# Design review: a minibinder for a phage G39P-like domain

The target was a replicative helicase inhibitor G39P N-terminal domain-containing protein from unclassified Caudoviricetes, possibly just one domain of it.

Target sequence: MTPPEVVRLLAIIATFDNRRVEESTIAAWSAVFDGTPWTFEECRQAVIRHARDSTDYLQPAHVIRGARIVRDEAERDERRQRALNPPPREVGVPKPENFDALVKQAQEEARAARSTG

Starting 71-residue binder: DLLERFREEYRELSSLNQELFRAAVRFYARRYGGGAPPAPPPAAPAPESPETREDLREVLDFLLELARRRQ

A model of the two together, with the target as the first chain:
């Protein structure tokens, strides 16, 4: 996650718990998320899930674990849907022009990664 | 002058988000060039790398959306 994404995430977090965000906070969170594979959207969902499920003070580790869970759940849903609907047309929603291609590309990359390792 | 523009726009934010935006500005100033006090009258605090300006723009736009949509 990039520094501006970290700042945006911290703004969402501060909306929930009113924490003050200082430059050192941004530096620390940026360092934690530097080199991690999690996207802003996965982390945003993790923050929302934590806010629903817990009153614990949110720490970076909560976001990282939550982002992994969000991704794992999405991948399981995609695998389940593939198993139930082999060709993309039978049960799929009418898709925007290129959206389906992007999803299929991601699924094929995930499948290939799992097959090889 | 880049800071001056951001200062005008961020006035619409809550006090908490104004402090957050200022923290972001200080973070970028220390990371990308504003380390040296004055000697280079850094006319621009961070004679803005395009990356810094773009990043701060992204942050400010997001905060403004939060302020407007959270009404």
């Amino acid at each position: 996650m990039t520094p501006p994404e970290v700042v945006r995430l911290l703004a969402i977090i501060a909306t929930f718990d009113n924490r003050r965000v200082e430059e050192s906070t941004i530096a620390a969170w940026s360092a934690v998320f530097d080199g991690t594979p999690w996207t802003f959207e996965e982390c945003r969902q993790a923050v929302i899930r934590h806010a629903r499920d817990s009153t614990d003070y949110l720490q970076p580790a909560h976001v990282i674990r939550g982002a992994r869970i969000v991704r794992d759940e999405a991948e399981r849903d995609e695998r389940r849907q593939r198993a139930l609907n082999p060709p993309p047309r039978e049960v799929g929603v009418p898709k925007p022009e290129n959206f389906d291609a992007l999803v299929k590309q991601a699924q094929e990359e995930a499948r290939a990664a799992r097959s090889t390792g | 002058d880049l800071l001056e523009r951001f200062r005008e726009e961020y006035r619409e934010l809550s006090s908490l988000n104004q402090e957050l935006f200022r923290a972001a500005v200080r973070f970028y100033a220390r990371r990308y060039g504003g380390g040296a006090p004055p000697a280079p009258p850094p006319a621009a605090p961070a004679p803005e790398s395009p990356e810094t300006r773009e990043d701060l723009r992204e942050v400010l736009d997001f905060l403004l959306e939060l302020a407007r949509r959270r009404q």

The site lay mainly on two target helices and the loop between them. Binder helix 2 ran past target Ala14, the Asn18 to Glu22 loop, and Glu23, Ile26 and Ala27. Binder helix 3 lay against target Pro4, Val7, Arg8 and Ile12.

All structures and binding effects here are computed estimates that would need confirming by experiment. Each variant was built on, and compared with, the best design up to that point, called the working design. Every edit was to the binder.

## The nonpolar patch and the target loop

Per the modelling, Leu20Asp appeared to compromise binding severely. The helix 2 leucine had rested on target Ala11 and Val21, and the variant had no reliable bound structure. Burying a carboxylate against these nonpolar groups probably cost hydration with nothing gained in return.

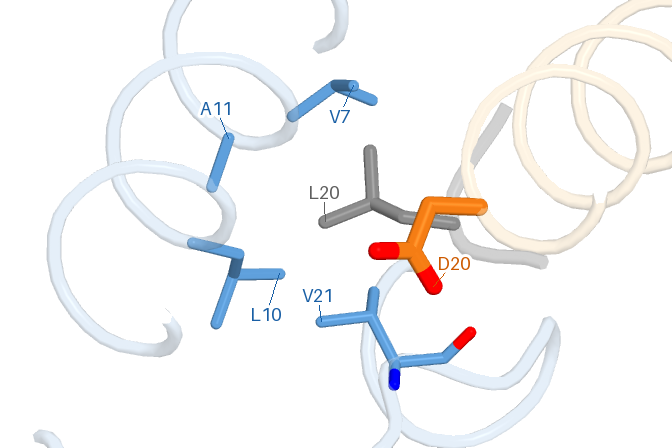
Leu20Asp beside target Val7, Leu10, Ala11 and Val21, with the old side chain gray, the new one orange and target residues blue. Dashes in these pictures mark polar contacts in a single prediction; the description keeps to bonds found in a majority of the models.

Asp55Phe was worth a look, because it greatly impaired predicted binding. The helix 3 aspartate had touched target Pro4, whereas the variant could not be placed with confidence. An aromatic ring can pair well with proline, but this one may have lacked room.

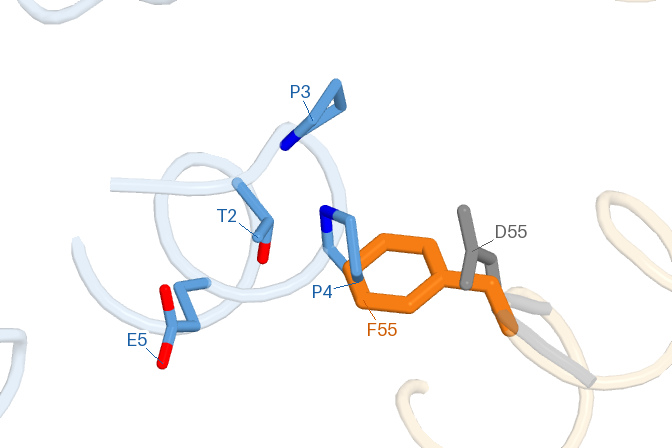
Asp55Phe near target Thr2, Pro3, Pro4 and Glu5.

With Leu16Gln, the binder was predicted to hold the target more tightly. On helix 2, the leucine had lain against target Ala14, Asn18 and Arg20. Glutamine kept the Ala14 contact and hydrogen-bonded to that residue's backbone and to Asn18, suggesting that an amide suited this polar helix end. Elsewhere, binder Phe27 reached target Glu23 and binder Phe62 reached target Phe40. Binder Glu19 and Arg26 lost their salt bridges to target Arg20 and Glu23, respectively, and binder Arg30 drew back from Glu23. This variant became the working design.

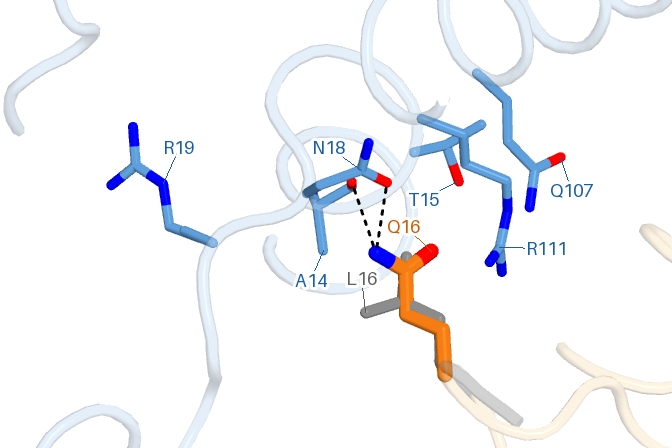
Leu16Gln beside target Ala14, Thr15, Asn18 and Arg19.

In the model, Ala23Leu+Glu58Arg rendered the binder far less sticky toward the target. Ala23 on helix 2 had sat against target Glu22, while Glu58 on helix 3 had touched target Pro4 and formed a salt bridge with Arg8. No dependable complex emerged. Crowding and charge repulsion were both plausible, but this variant could not separate them.

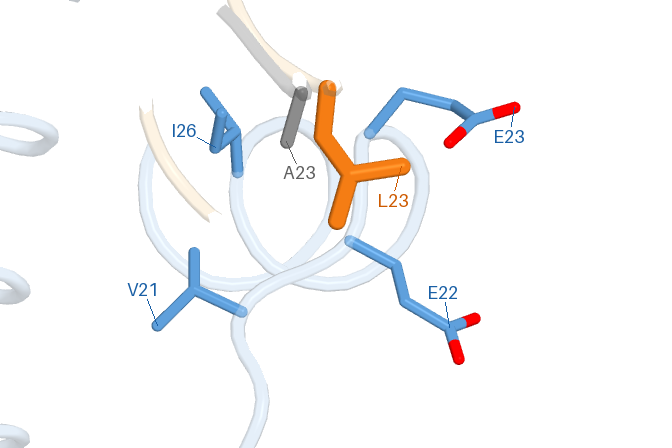
Ala23Leu beside target Val21, Glu22, Glu23 and Ile26.

## The binder loop and the helix faces

As for Pro42Ala, the binder ended up binding about as well as before in the prediction. Neither residue at this loop position made lasting contact with the target, and the edit was not kept.

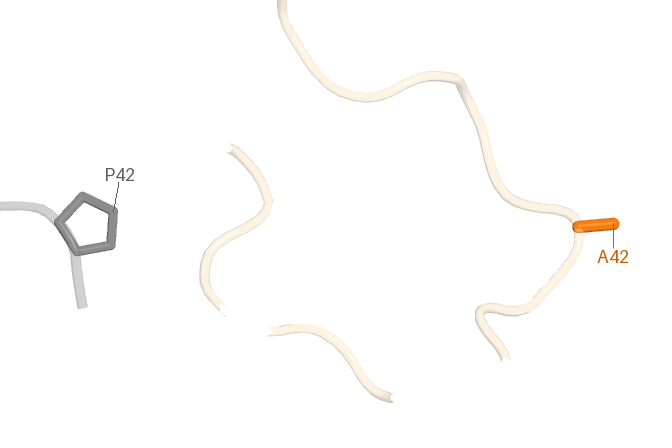
Pro42Ala, with no target residue near enough to show.

Per the calculations, Tyr28Phe+Arg30Ile+Leu63Ile+Leu66Glu appeared to weaken binding sharply. On helix 2, Tyr28 had only grazed target Pro3 and Pro4, whereas phenylalanine settled against both and Val7. Position 30 stayed marginal to target Glu23, as did helix 3 position 63 to Ala11. Glu66 lost the leucine's faint contacts with target Ala11 and Phe99. Binder Arg26 regained its bridge to target Glu23, but binder Glu58 packed less against target Arg8. A new charge near a nonpolar surface may have hurt, though the contacts singled out no cause.

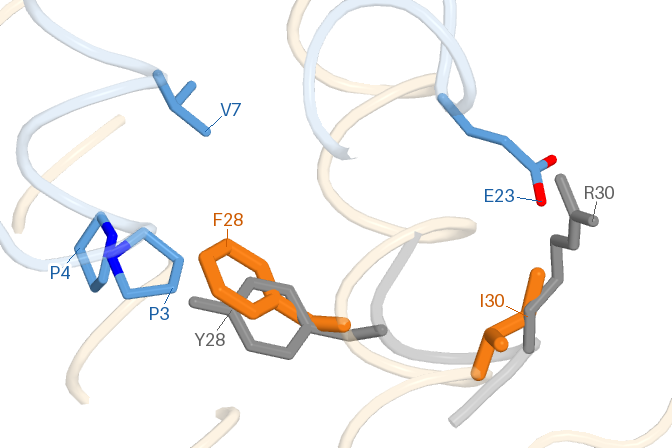
Tyr28Phe+Arg30Ile with target Pro3, Pro4, Val7 and Glu23.

Asp55Glu+Phe62Ile merited a look, because it badly impaired modelled binding. Asp55 had met target Pro4, and Phe62, further along helix 3, had spanned target Arg8, Ile12 and Phe40. The variant found no convincing pose. Isoleucine probably could not cover the same surface, although the longer acid may also have contributed.

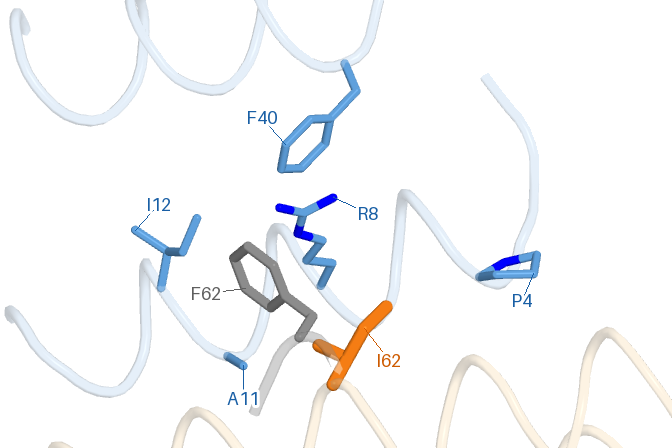
Phe62Ile among target Pro4, Arg8, Ala11, Ile12 and Phe40.

With Glu58Arg, the binder was predicted to bind far less tightly. The edit replaced the salt-bridge partner of target Arg8 with a like charge, and the complex became uncertain. Repulsion and the lost bridge were the likely reasons. This edit alone could therefore account for the earlier paired result, leaving Ala23Leu unjudged.

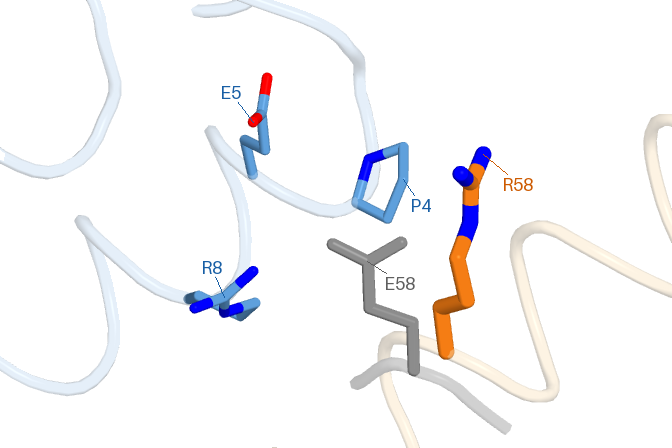
Glu58Arg beside target Pro4, Glu5 and Arg8.

In the model, Ala23Gly+Arg30Ile left the binder much less sticky toward the target. Ala23 had contacted target Glu22, Arg30 had only brushed Glu23, and no trustworthy pose remained. Glycine removes a methyl group and tends to destabilize helices, while isoleucine removes a positive charge near an acid. Either could have mattered.

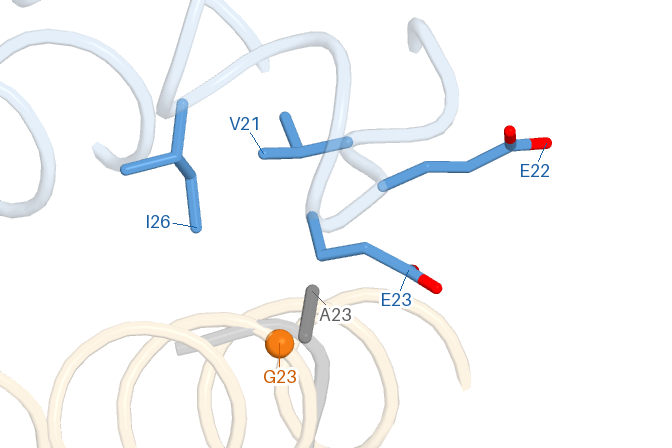
Ala23Gly beside target Val21, Glu22, Glu23 and Ile26.

As for Ser15Ile+Leu20Lys+Arg26Ser+Arg30Phe, the binder ended up with far worse predicted binding. Of these helix 2 residues, Ser15 had no regular target partner, Leu20 covered target Val7, Ala11 and Val21, and the arginines lay by Glu23. The variant's placement was unreliable. A charge at position 20 was a likely culprit, as with aspartate, but the loss of both arginines confounded that reading.

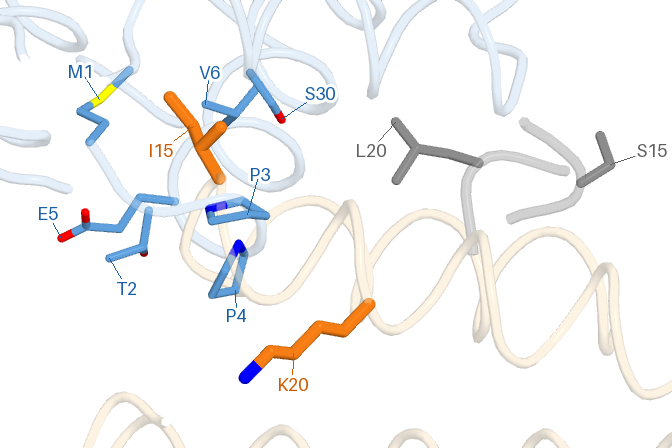
Leu20Lys+Ser15Ile, with target residues including Pro3, Pro4, Glu5 and Val6.

Per the modelling, Arg30Lys+Glu58Gly+Val59Ile+Phe62Tyr appeared to compromise binding heavily, leaving no well-defined complex. Arg30 had been peripheral, but on helix 3 Val59 had fitted against target Pro4 and Val7, with Glu58 and Phe62 both on target Arg8. Three edits were conservative, which cast suspicion on the glycine and its missing salt bridge. An extra methylene or hydroxyl could also have strained a close fit.

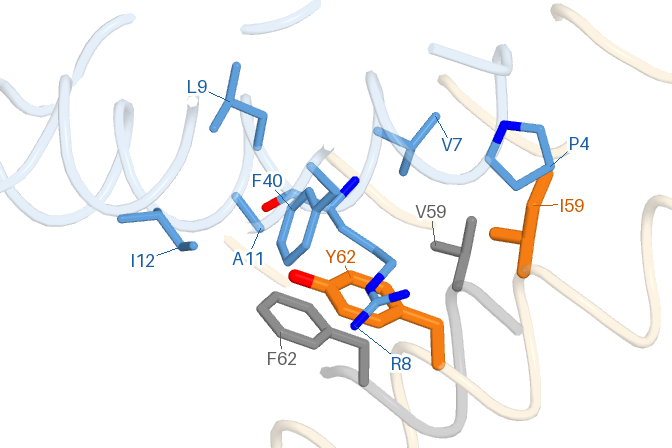
Phe62Tyr+Val59Ile with target Pro4, Val7, Arg8, Ile12 and Phe40.

Glu19Asp+Leu20Met+Arg26Phe+Arg69Tyr was worth a look, because it markedly impaired computed binding. Glu19 had skimmed target Val21, Leu20 had filled the nonpolar patch, Arg26 had leaned on target Glu23, and Arg69 on helix 3 had formed a salt bridge with target Asp100. With no credible pose, the reason stayed open. Two arginines had left acidic partners, so the result did not rule out methionine at position 20.

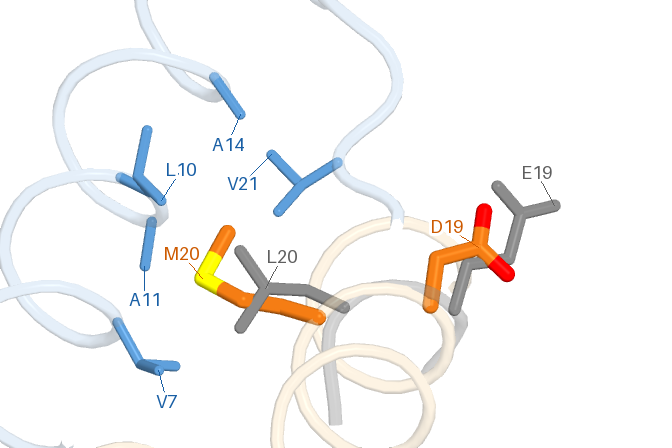
Leu20Met+Glu19Asp with target Val7, Leu10, Ala11, Ala14 and Val21.

## The target's first helix and the binder's outer positions

With Tyr28Phe+Pro37Gly, the binder was predicted to bind more tightly. Phe28 again lay against target Pro3, Pro4 and Val7, where tyrosine had made only glancing contact, and binder Arg30 gained a salt bridge to target Glu23. Loop position 37 stayed clear of the target before and after. Losing the hydroxyl plausibly let the ring sit closer to this nonpolar surface, but neither edit was tried alone. Both entered the working design.

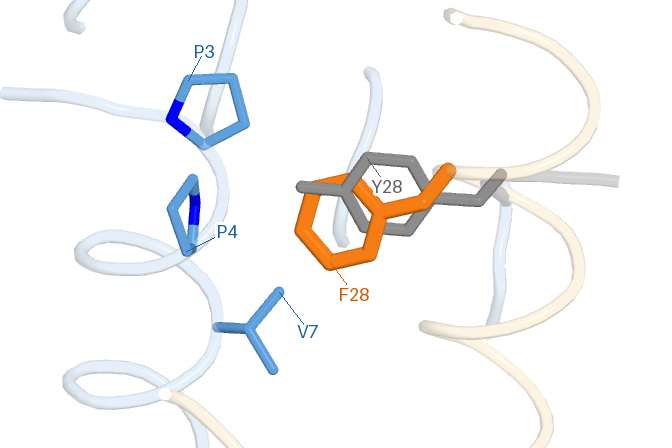
Tyr28Phe against target Pro3, Pro4 and Val7.

In the model, Leu2Phe+Val25Ile+Glu54Arg+Arg57Ala rendered the binder stickier toward the target. Position 2 lay on helix 1, position 25 on helix 2, and the others on helix 3. None held a persistent target contact before or after, so the contacts did not explain the gain. All four were carried forward.

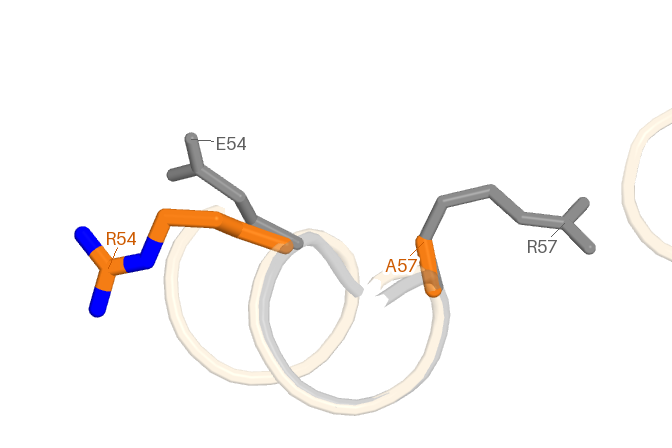
Glu54Arg+Arg57Ala, with no target residue near enough to show.

As for Gln16Arg+Phe28Glu+Arg30Tyr+Asp55Ser, the binder ended up binding far worse in the prediction. The edits replaced the amide bonded to the backbone of target Ala14, the ring on Pro3, Pro4 and Val7, the bridge to Glu23, and a further Pro4 contact. No pose could be trusted. Glutamate seemed a poor match for the nonpolar surface, but too much had changed to assign blame.

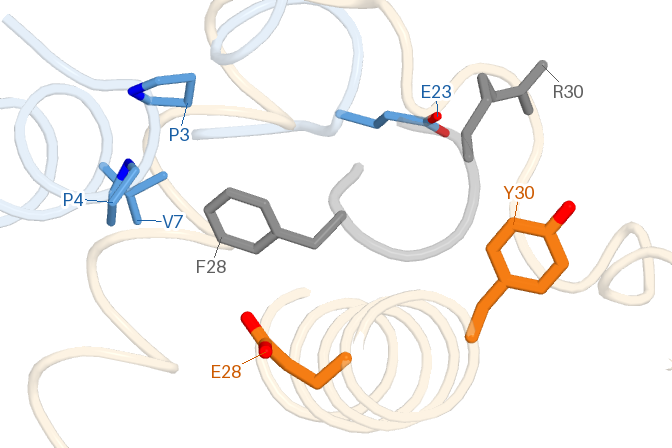
Phe28Glu+Arg30Tyr with target Pro3, Pro4, Val7 and Glu23.

## Helix 3 around target Arg8

Per the calculations, Phe62Leu appeared to weaken binding greatly. Leucine still touched target Arg8 and gained a backbone hydrogen bond to it, but no longer reached Ile12 or Phe40. Binder Leu66 now met target Ala11 and Ile12, while binder Phe28 lost target Val7. Binder Glu58 packed less against target Arg8 and moved away from the like charge of Glu5. The new contacts did not compensate, suggesting that the ring's size and shape mattered beyond hydrophobicity alone.

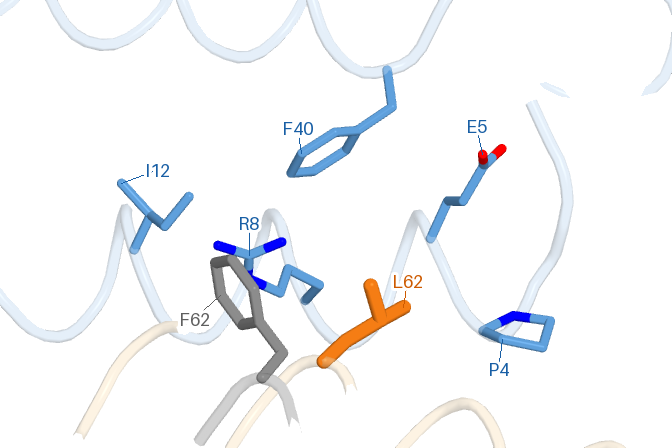
Phe62Leu with target Pro4, Glu5, Arg8, Ile12 and Phe40.

Pro45Ala+Leu60Phe merited a look, because it scarcely moved predicted binding. Neither loop position 45 nor helix 3 position 60 engaged the target consistently in either form. The working design stayed unchanged.

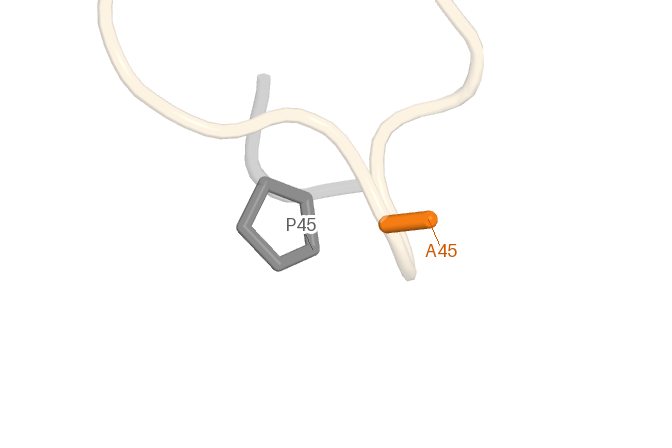
Pro45Ala, with no target residue near enough to show.

With Arg31Tyr+Glu58His+Phe62Glu+Leu66Thr, the binder was expected to bind far less tightly. Arg31 on helix 2 had rested on target Pro3, Leu66 had grazed Ala11, and Glu58 and Phe62 had shared Arg8. The variant had no assured pose. Moving the acid to position 62 probably could not replace both the salt bridge and the ring, though the other edits may have contributed.

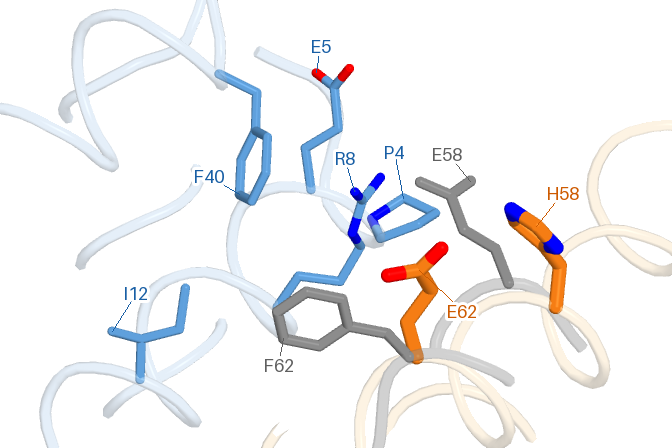
Phe62Glu+Glu58His with target Pro4, Glu5, Arg8, Ile12 and Phe40.

In the model, Leu60Phe rendered the binder no more or less sticky toward the target. As before, neither side chain made sustained contact with it, and the edit was not adopted.

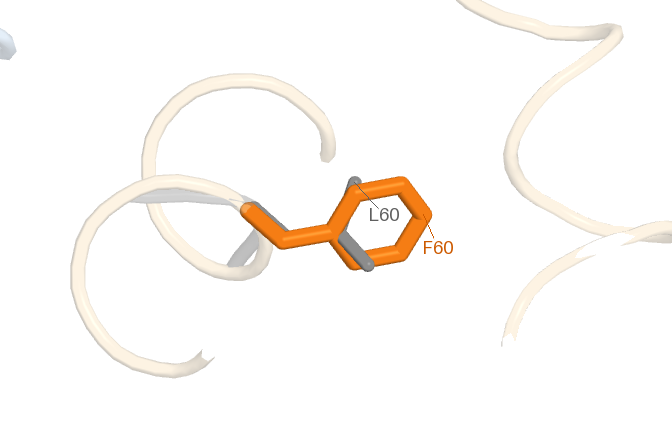
Leu60Phe, with no target residue near enough to show.

## The interface as a whole

The best design carried Leu2Phe+Leu16Gln+Val25Ile+Tyr28Phe+Pro37Gly+Glu54Arg+Arg57Ala. It was predicted to bind far better than the start, with a confidently modelled interface.

Final sequence: DFLERFREEYRELSSQNQELFRAAIRFFARRYGGGAGPAPPPAAPAPESPETRRDLAEVLDFLLELARRRQ

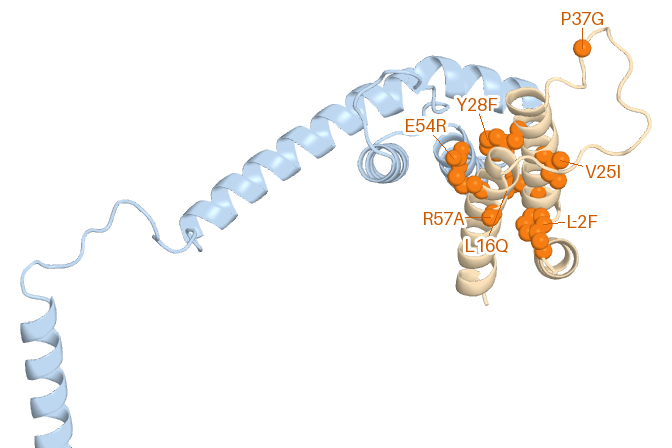
The final complex, with the target pale blue, the binder pale orange and side chains that differ from the start as orange spheres.

The predictions favored a nonpolar center: binder Leu20 on target Val7, Ala11 and Val21, and binder Phe62 across target Arg8, Ile12 and Phe40. They also favored an acid at binder position 58 facing target Arg8, and a glutamine at position 16 bonding to the backbone of target Ala14. Its bond to target Asn18 did not persist in the final model.

With less direct evidence, they supported binder Phe28 on target Pro3, Pro4 and Val7, and binder Arg30 paired with target Glu23. Binder Ala24, Phe27 and Val59 added nonpolar packing but were never tested individually.

The clearest things to avoid, by these predictions, were aspartate at binder position 20, a bulky ring at 55, a positive charge at 58, and trading the ring at 62 for a smaller aliphatic side chain.